# Designing a nanobody against a bacterial lipoprotein

Our target is a bacterial lipoprotein, or possibly one domain of it. The site we will look at combines several strands with neighboring loops and the end of the chain. Every structure and binding effect you will meet is a computed prediction, and nothing has been measured.

Here is the target: MLLAGCAKNNVTILNSGTNEWSQIQLNGGGQQFKIDGLKGGDSKGFSFKSKKEDGGVITGNLDGKEIKSEIGYFTPNIGNNIKIILDDQGGIEIKNLPVK

And here is our starting nanobody: EVQLVESGGGLVQAGGSLRLSCAASGSIKNALGVGWYRQAPGKQRVVVASINAENQPGYSNSVKGRFTISRDNAKNTVYLQMNSLKPEDTAVYYCWLYYPGKKKYWGQGTQVTVSS

The predicted pose of the binder on its target:
Amino acid sequence: MLLAGCAKNNVTILNSGTNEWSQIQLNGGGQQFKIDGLKGGDSKGFSFKSKKEDGGVITGNLDGKEIKSEIGYFTPNIGNNIKIILDDQGGIEIKNLPVK
Amino acid sequence: EVQLVESGGGLVQAGGSLRLSCAASGSIKNALGVGWYRQAPGKQRVVVASINAENQPGYSNSVKGRFTISRDNAKNTVYLQMNSLKPEDTAVYYCWLYYPGKKKYWGQGTQVTVSS
């Protein structure tokens, strides 16, 4: 049975700093997610299936500056397991974790 | 501009093995993803194997346990070891690279035909 649990993406966004990031938008695989604000120390996770092949992108705002990073390539047949770490200097670190 | 050339396809009996190679004209080290997709006659292309930026492989359910993707950054080459081949694996196989800046490249493909 190939229906349950196959090819899901898991993306977790962690604000590792103290300053709030706002207007966070995550795009990948034809899916879009938004976070209005993410306070320091908080995290938010998304689990989803890709609808199409697409490069993934995160954007967000820190202290009035819009910051963007590419987060990898999404496909319907293969899931991703990604941790995105935001900091107080506008850094966006992408950690790819083992794919189940 | 990165050019990709696949090789290693051919005709093989079911249960057999093939090893595909994909030579890139430039560095693959900074790719956000590398992988293989295949397109069978009359079907949409599907990605069957990939390696992410941390060198972690991923596989579609249809090939998991039978196919192994790898890469050699020094040779700018991506490989697909295909074991326990089935007639359903018959397709043109293409490697692809995806770089920062939404730059995606793929080659002309190599035919794999698995006879019963």

We number sequentially along each chain, without an antibody numbering scheme. The nanobody faces the target with its three CDR loops and part of its framework. All replacements are in the binder, and each mutant is made from, and compared with, the best design so far.

## Q56I + Y98K

Let's flag Q56I + Y98K as probably far looser than the starting design. In CDR2, Q56 hydrogen-bonds to the backbone of target N96 and lies against N96 and L97. In CDR3, Y98 rests on target G55 and Y73. We give up a hydrogen-bonding side chain and a ring together, and with no reliable pose for the mutant, we cannot divide the blame.

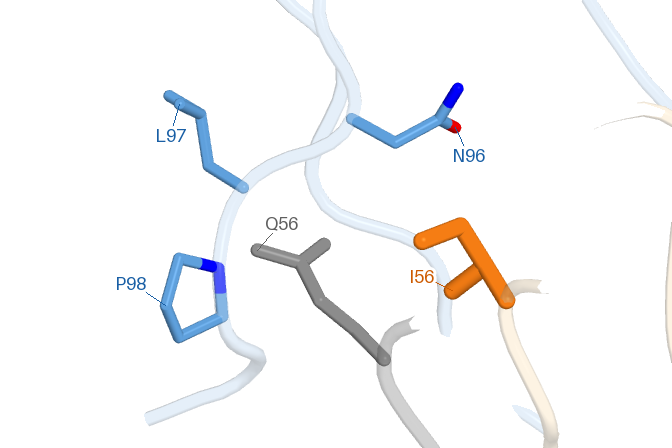
Q56I beside target N96, L97 and P98, with the old side chain gray, the new one orange and target residues blue. Dashes in these pictures mark polar contacts in a single prediction; a bond that most other predictions lack is treated as absent in the text.

## Y98V + P100Y

After Y98V + P100Y, predicted affinity is much lower. Valine is probably too short to cover target G55 and Y73 as tyrosine does. P100 only grazes target E70, but proline may help hold CDR3 in shape. The pose is uncertain, so both remain suspects.

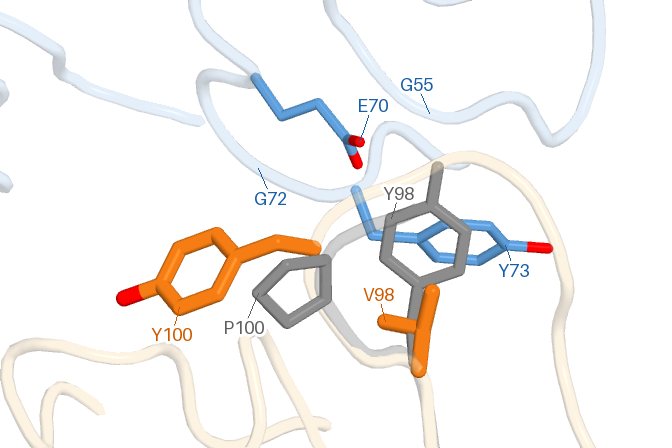
Y98V + P100Y laid onto the earlier pose, near target G55, E70, G72 and Y73.

## S50D + Y99N

Judged against the starting design, the S50D + Y99N mutant's predicted hold is about the same. In CDR2, S50 just brushes target I78, whereas aspartate hydrogen-bonds to T75 and contacts T75 and I78. In CDR3, position 99 loses its faint touch on target E70. The pose shifts, and binder N52 and Q56 lose interactions with target N96, so gains and losses may cancel. We keep neither replacement.

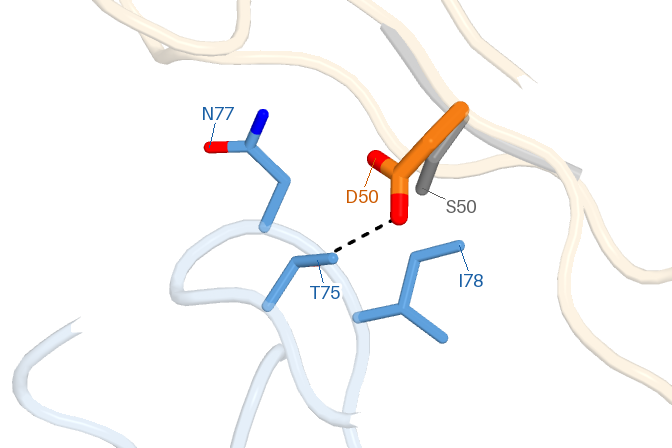
S50D near target T75, N77 and I78, with the old binder laid onto the new pose.

## G58L + Y98R

G58L + Y98R is expected to lower affinity. G58, in CDR2, sits at the edge of target I78, where leucine may not fit. Arginine also removes the ring that rests on target G55 and Y73. No dependable pose emerges to test either explanation.

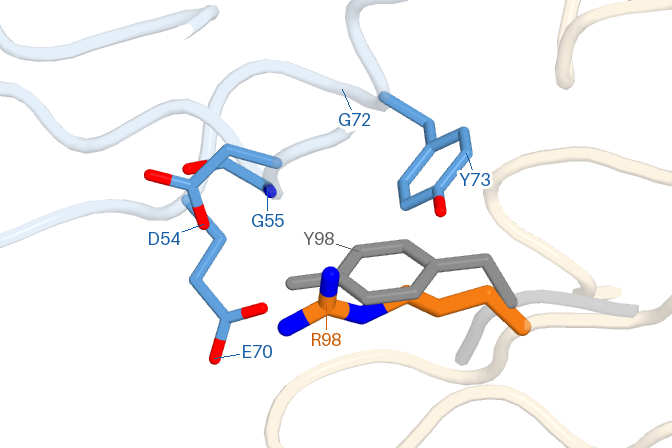
Y98R laid onto the earlier pose, near target G55, E70, G72 and Y73.

## Y98S + G101R

We can mark Y98S + G101R as probably far looser. Serine offers little surface to target G55 and Y73. G101, in CDR3, hydrogen-bonds through its backbone to target E70, a bond that needs no side chain. The mutant's placement is unresolved, but notice that every loss so far includes a replacement of Y98.

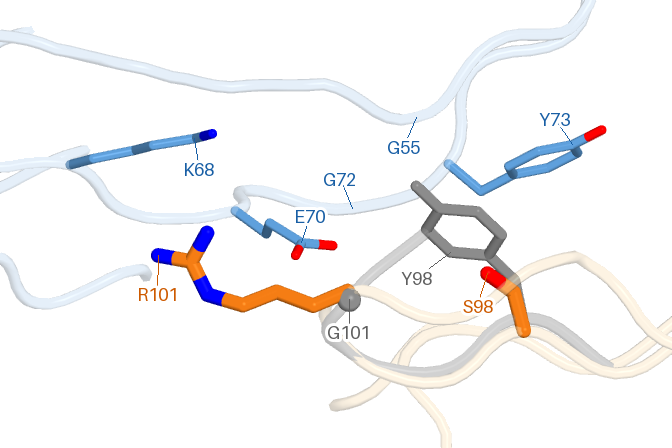
Y98S + G101R laid onto the earlier pose, near target G55, K68, E70 and Y73.

## G58F + Y59F

With G58F + Y59F, predicted affinity falls sharply, and the pose is unreliable. These CDR2 residues originally skim the target, G58 at I78 and Y59 at N77 and I78. Adding a whole ring seems more disruptive than removing a hydroxyl, so I suspect crowding at 58, which would also fit G58L.

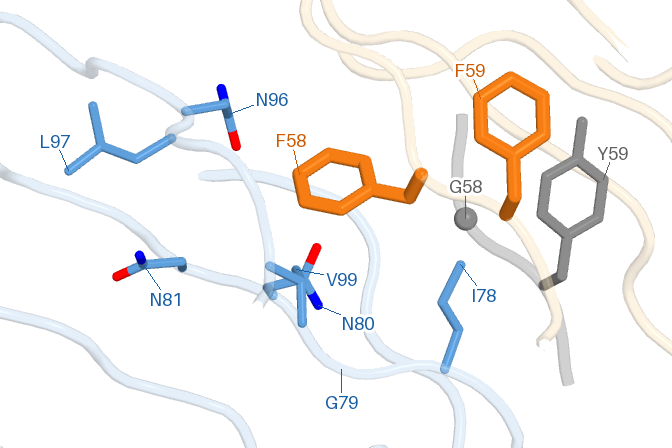
G58F + Y59F near target I78, G79, N80 and V99.

## N52F + P100S

Against the starting design, N52F + P100S has a much looser predicted hold. N52, in CDR2, sits against target N96, a polar neighbor that may not accommodate a large hydrophobic ring. Serine could also relax the CDR3 turn near target E70. Without a trustworthy pose, these are only inferences.

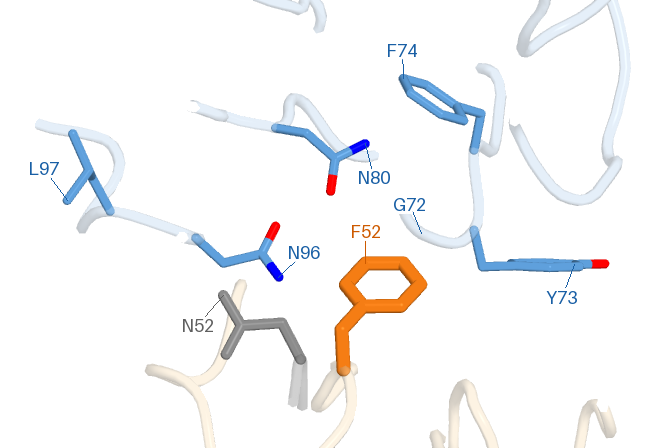
N52F near target Y73, N80, N96 and L97.

## L32H + Q56M

L32H + Q56M is expected to reduce affinity greatly. L32, in CDR1, leans on target E70, and histidine changes both its shape and its polarity. Methionine cannot reproduce glutamine's hydrogen bond to the backbone of target N96. The mutant finds no convincing pose, and the cause stays open.

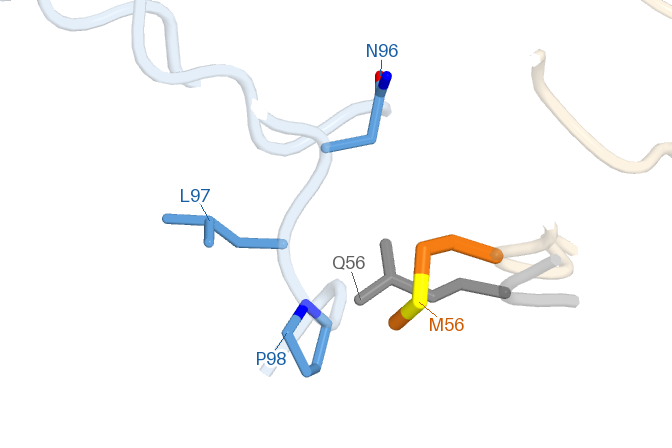
Q56M beside target N96, L97 and P98.

## Q56V + K102F

Call Q56V + K102F probably indistinguishable from the starting design. Valine gives up target N96 and L97 and merely grazes I78. In CDR3, phenylalanine settles against target V57 and E70, which lysine hardly reaches. The pose moves, adding hydrogen bonds from binder S50 to target T75 and from binder Y98 to target E70. These may offset the loss, and we keep the starting design.

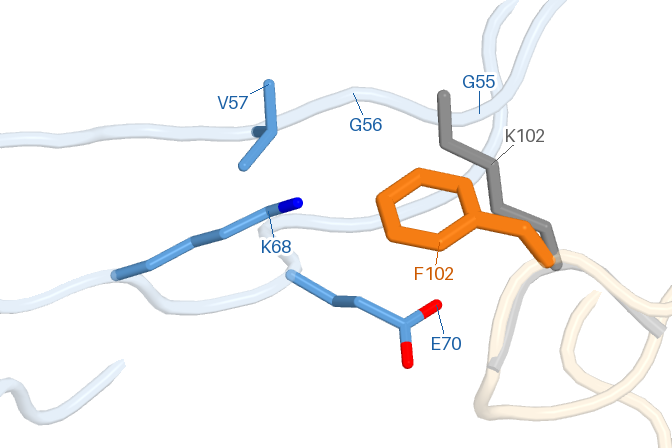
K102F near target G55, V57, K68 and E70.

## G33M + Q56Y

After G33M + Q56Y, predicted affinity is much higher, and this becomes the best design so far. Tyrosine loses the hydrogen bond to target N96 but spreads across N96, L97 and now P98. Leucine and proline offer a ring good nonpolar surface, which plausibly helps. In CDR1, methionine lightly reaches target Y73 and N80, where glycine has no steady contact. The gain belongs to the pair, and it comes even though binder K104 loses its salt bridge to target E53.

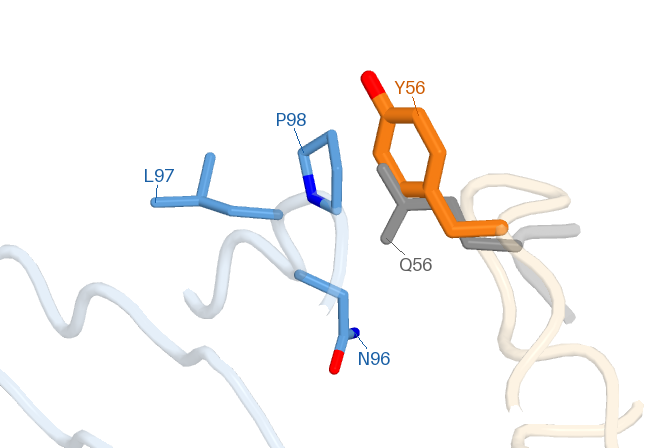
Q56Y beside target N96, L97 and P98.

## S50R + E54D + K102R

Judged against the best design so far, S50R + E54D + K102R has a firmer predicted hold, and we carry all three forward. Where serine only brushes target I78, arginine lies along it and hydrogen-bonds to N80 and the G79 backbone, using both its long stem and its polar tip. In CDR2, D54 keeps glutamate's hydrogen bonds to the side chain and backbone of target N96. Position 102 trades a backbone bond with target E70 for contact with G55 and a bond to its backbone. We cannot credit any one replacement.

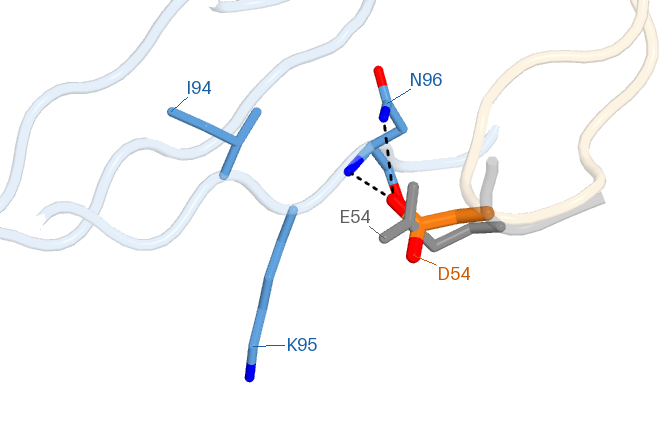
E54D beside target I94, K95 and N96.

## Y98R + G101E + K104E

Y98R + G101E + K104E is expected to cut affinity sharply. R98 still contacts target Y73, and E101 keeps the backbone bond to E70. But CDR3 position 104 leaves Y73, and binder R102 loses its bond to target G55. The new glutamates probably meet repulsion near target E53 and E70, and once again we have removed the Y98 ring.

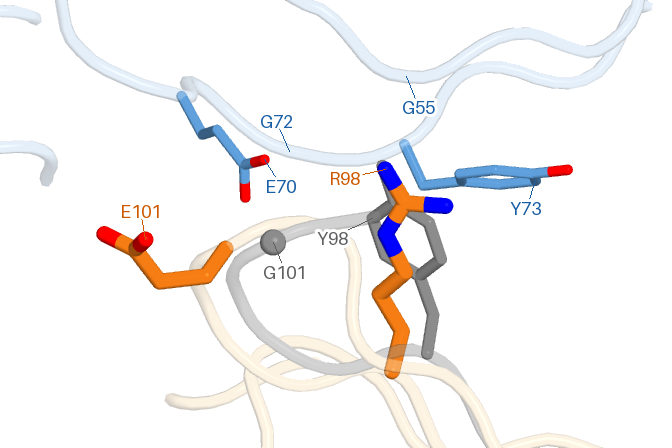
Y98R + G101E near target G55, E70, G72 and Y73.

## D54T + G101R

We flag D54T + G101R as probably looser than the best design so far. Threonine keeps the hydrogen bond to the backbone of target N96 but loses the one to its side chain. R101 gains nothing beyond glycine's backbone bond to target E70, while binder K104 slips off target Y73. Either loss could matter.

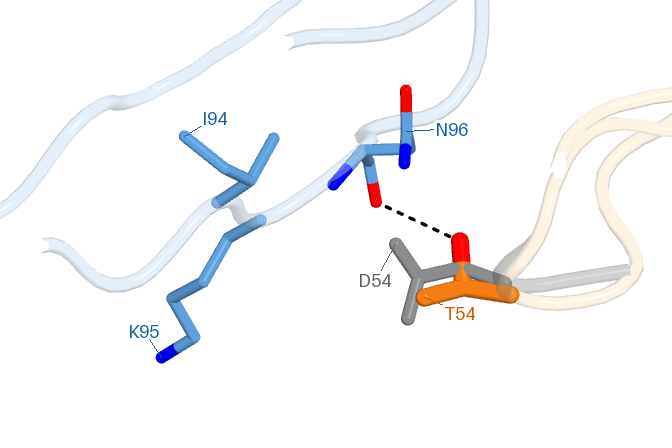
D54T beside target I94, K95 and N96.

## R50I + R102L

After R50I + R102L, predicted affinity is about the same, so the arginines stay. Isoleucine keeps the contact with target I78 but cannot hydrogen-bond to G79 or N80. Leucine loses the bond to target G55 and only skims G55 and E70. Those bonds therefore look dispensable, perhaps because they cost about as much in displaced water as they return.

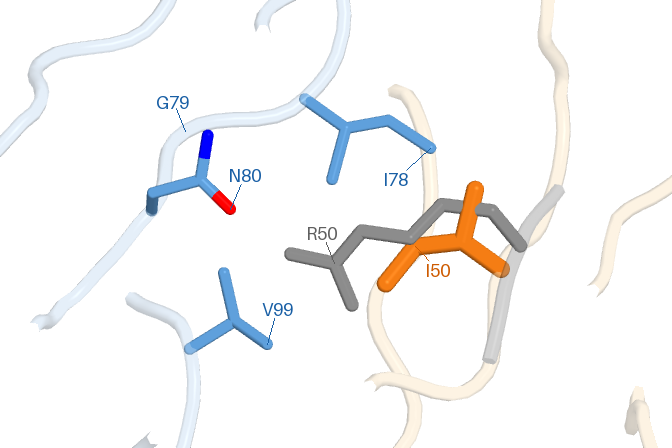
R50I near target I78, G79, N80 and V99.

## L32V + Y56L + G101S

Next to the best design so far, L32V + Y56L + G101S has a predicted hold that is neither firmer nor looser, and we do not adopt it. Leucine covers target N96, L97 and P98 just as tyrosine does, so an aromatic ring seems optional here. Serine preserves the backbone bond to target E70. Position 32 moves its light touch from E70 to G72, and binder K104 leaves target Y73.

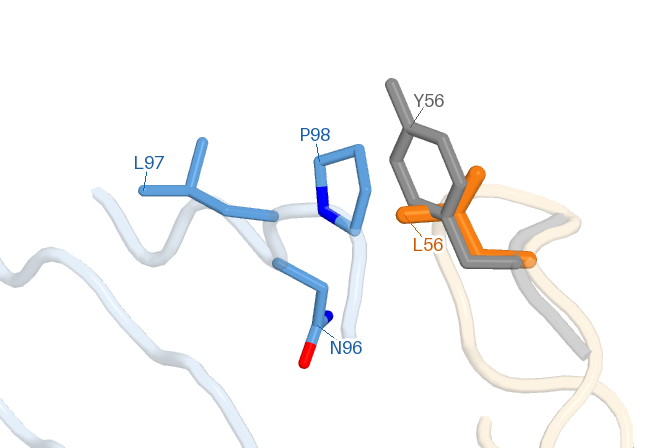
Y56L beside target N96, L97 and P98.

## N52D + Y99R

N52D + Y99R is expected to raise affinity, and we keep both. Aspartate sits against target N96 much as asparagine does, while R99 has no steady contact in place of tyrosine's faint one with E70. The gains appear elsewhere: binder L32 closes on target E70, Y98 regains G55, and the R102 backbone bonds to E70. The loops may be seating better, though the replaced residues' own contacts do not explain it.

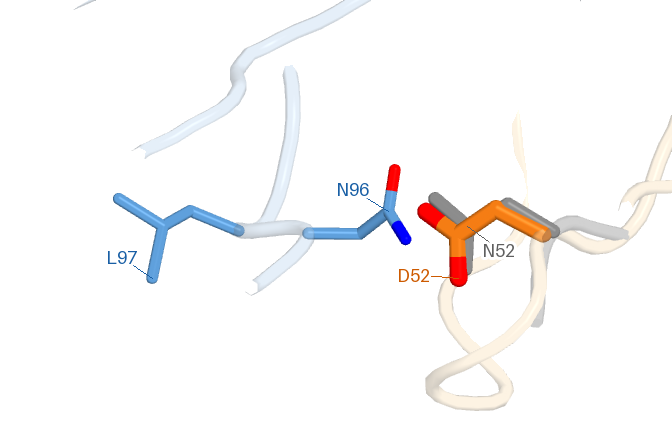
N52D beside target N96 and L97.

## L32V + R50F

Mark L32V + R50F as probably far looser than the best design so far. Valine shifts from target E70 to G72. Phenylalanine keeps I78 but loses the bonds to G79 and N80. In the framework, V47 trades its backbone bond to target N77 for simple contact, and N61 bonds to the backbone of target G5. Earlier mutants tolerate L32V and the loss of R50's bonds, so I suspect the rigid ring fits poorly, although the background has changed.

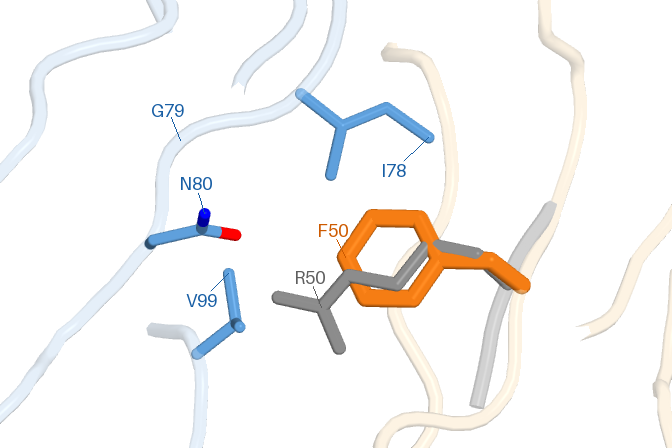
R50F near target I78, G79, N80 and V99.

## What this target wants

Our best design overall carries G33M + S50R + N52D + E54D + Q56Y + Y99R + K102R. It is predicted to bind much better than the start, with a confidently modelled interface.

Here is its sequence: EVQLVESGGGLVQAGGSLRLSCAASGSIKNALMVGWYRQAPGKQRVVVARIDADNYPGYSNSVKGRFTISRDNAKNTVYLQMNSLKPEDTAVYYCWLYRPGRKKYWGQGTQVTVSS

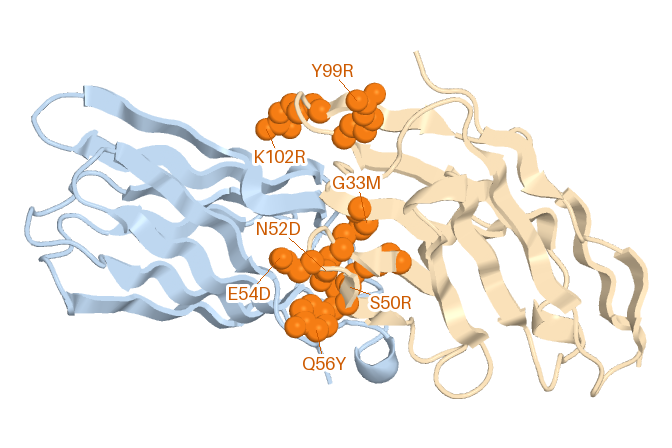
The final complex, with the target pale blue, the binder pale orange and side chains that differ from the start as orange spheres.

Around target Y73, the predictions favor a cluster of large binder side chains: M33, W96, Y98 and K104. Keep tyrosine at 98, since every mutant replacing it fares worse, though none changes it alone. Beside that cluster, target E70 takes contact from binder L32 and backbone hydrogen bonds from positions 101 and 102. Glycine or serine suits 101, while 102 accepts varied side chains.

Along target N96 to P98, the predictions favor tyrosine or leucine at binder position 56, a compact polar residue at 52, and an acidic hydrogen-bonding partner at 54. At target I78, position 50 does well with arginine or isoleucine. The framework contributes too, with V47 against target T75, N77 and I78, and Y37 hydrogen-bonding to target E53.

Finally, with the caution that these changes always come in combination, the predictions favor avoiding phenylalanine at binder positions 50 and 52, bulk at 58, long charged side chains at 101, an acid at 104, and the loss of P100.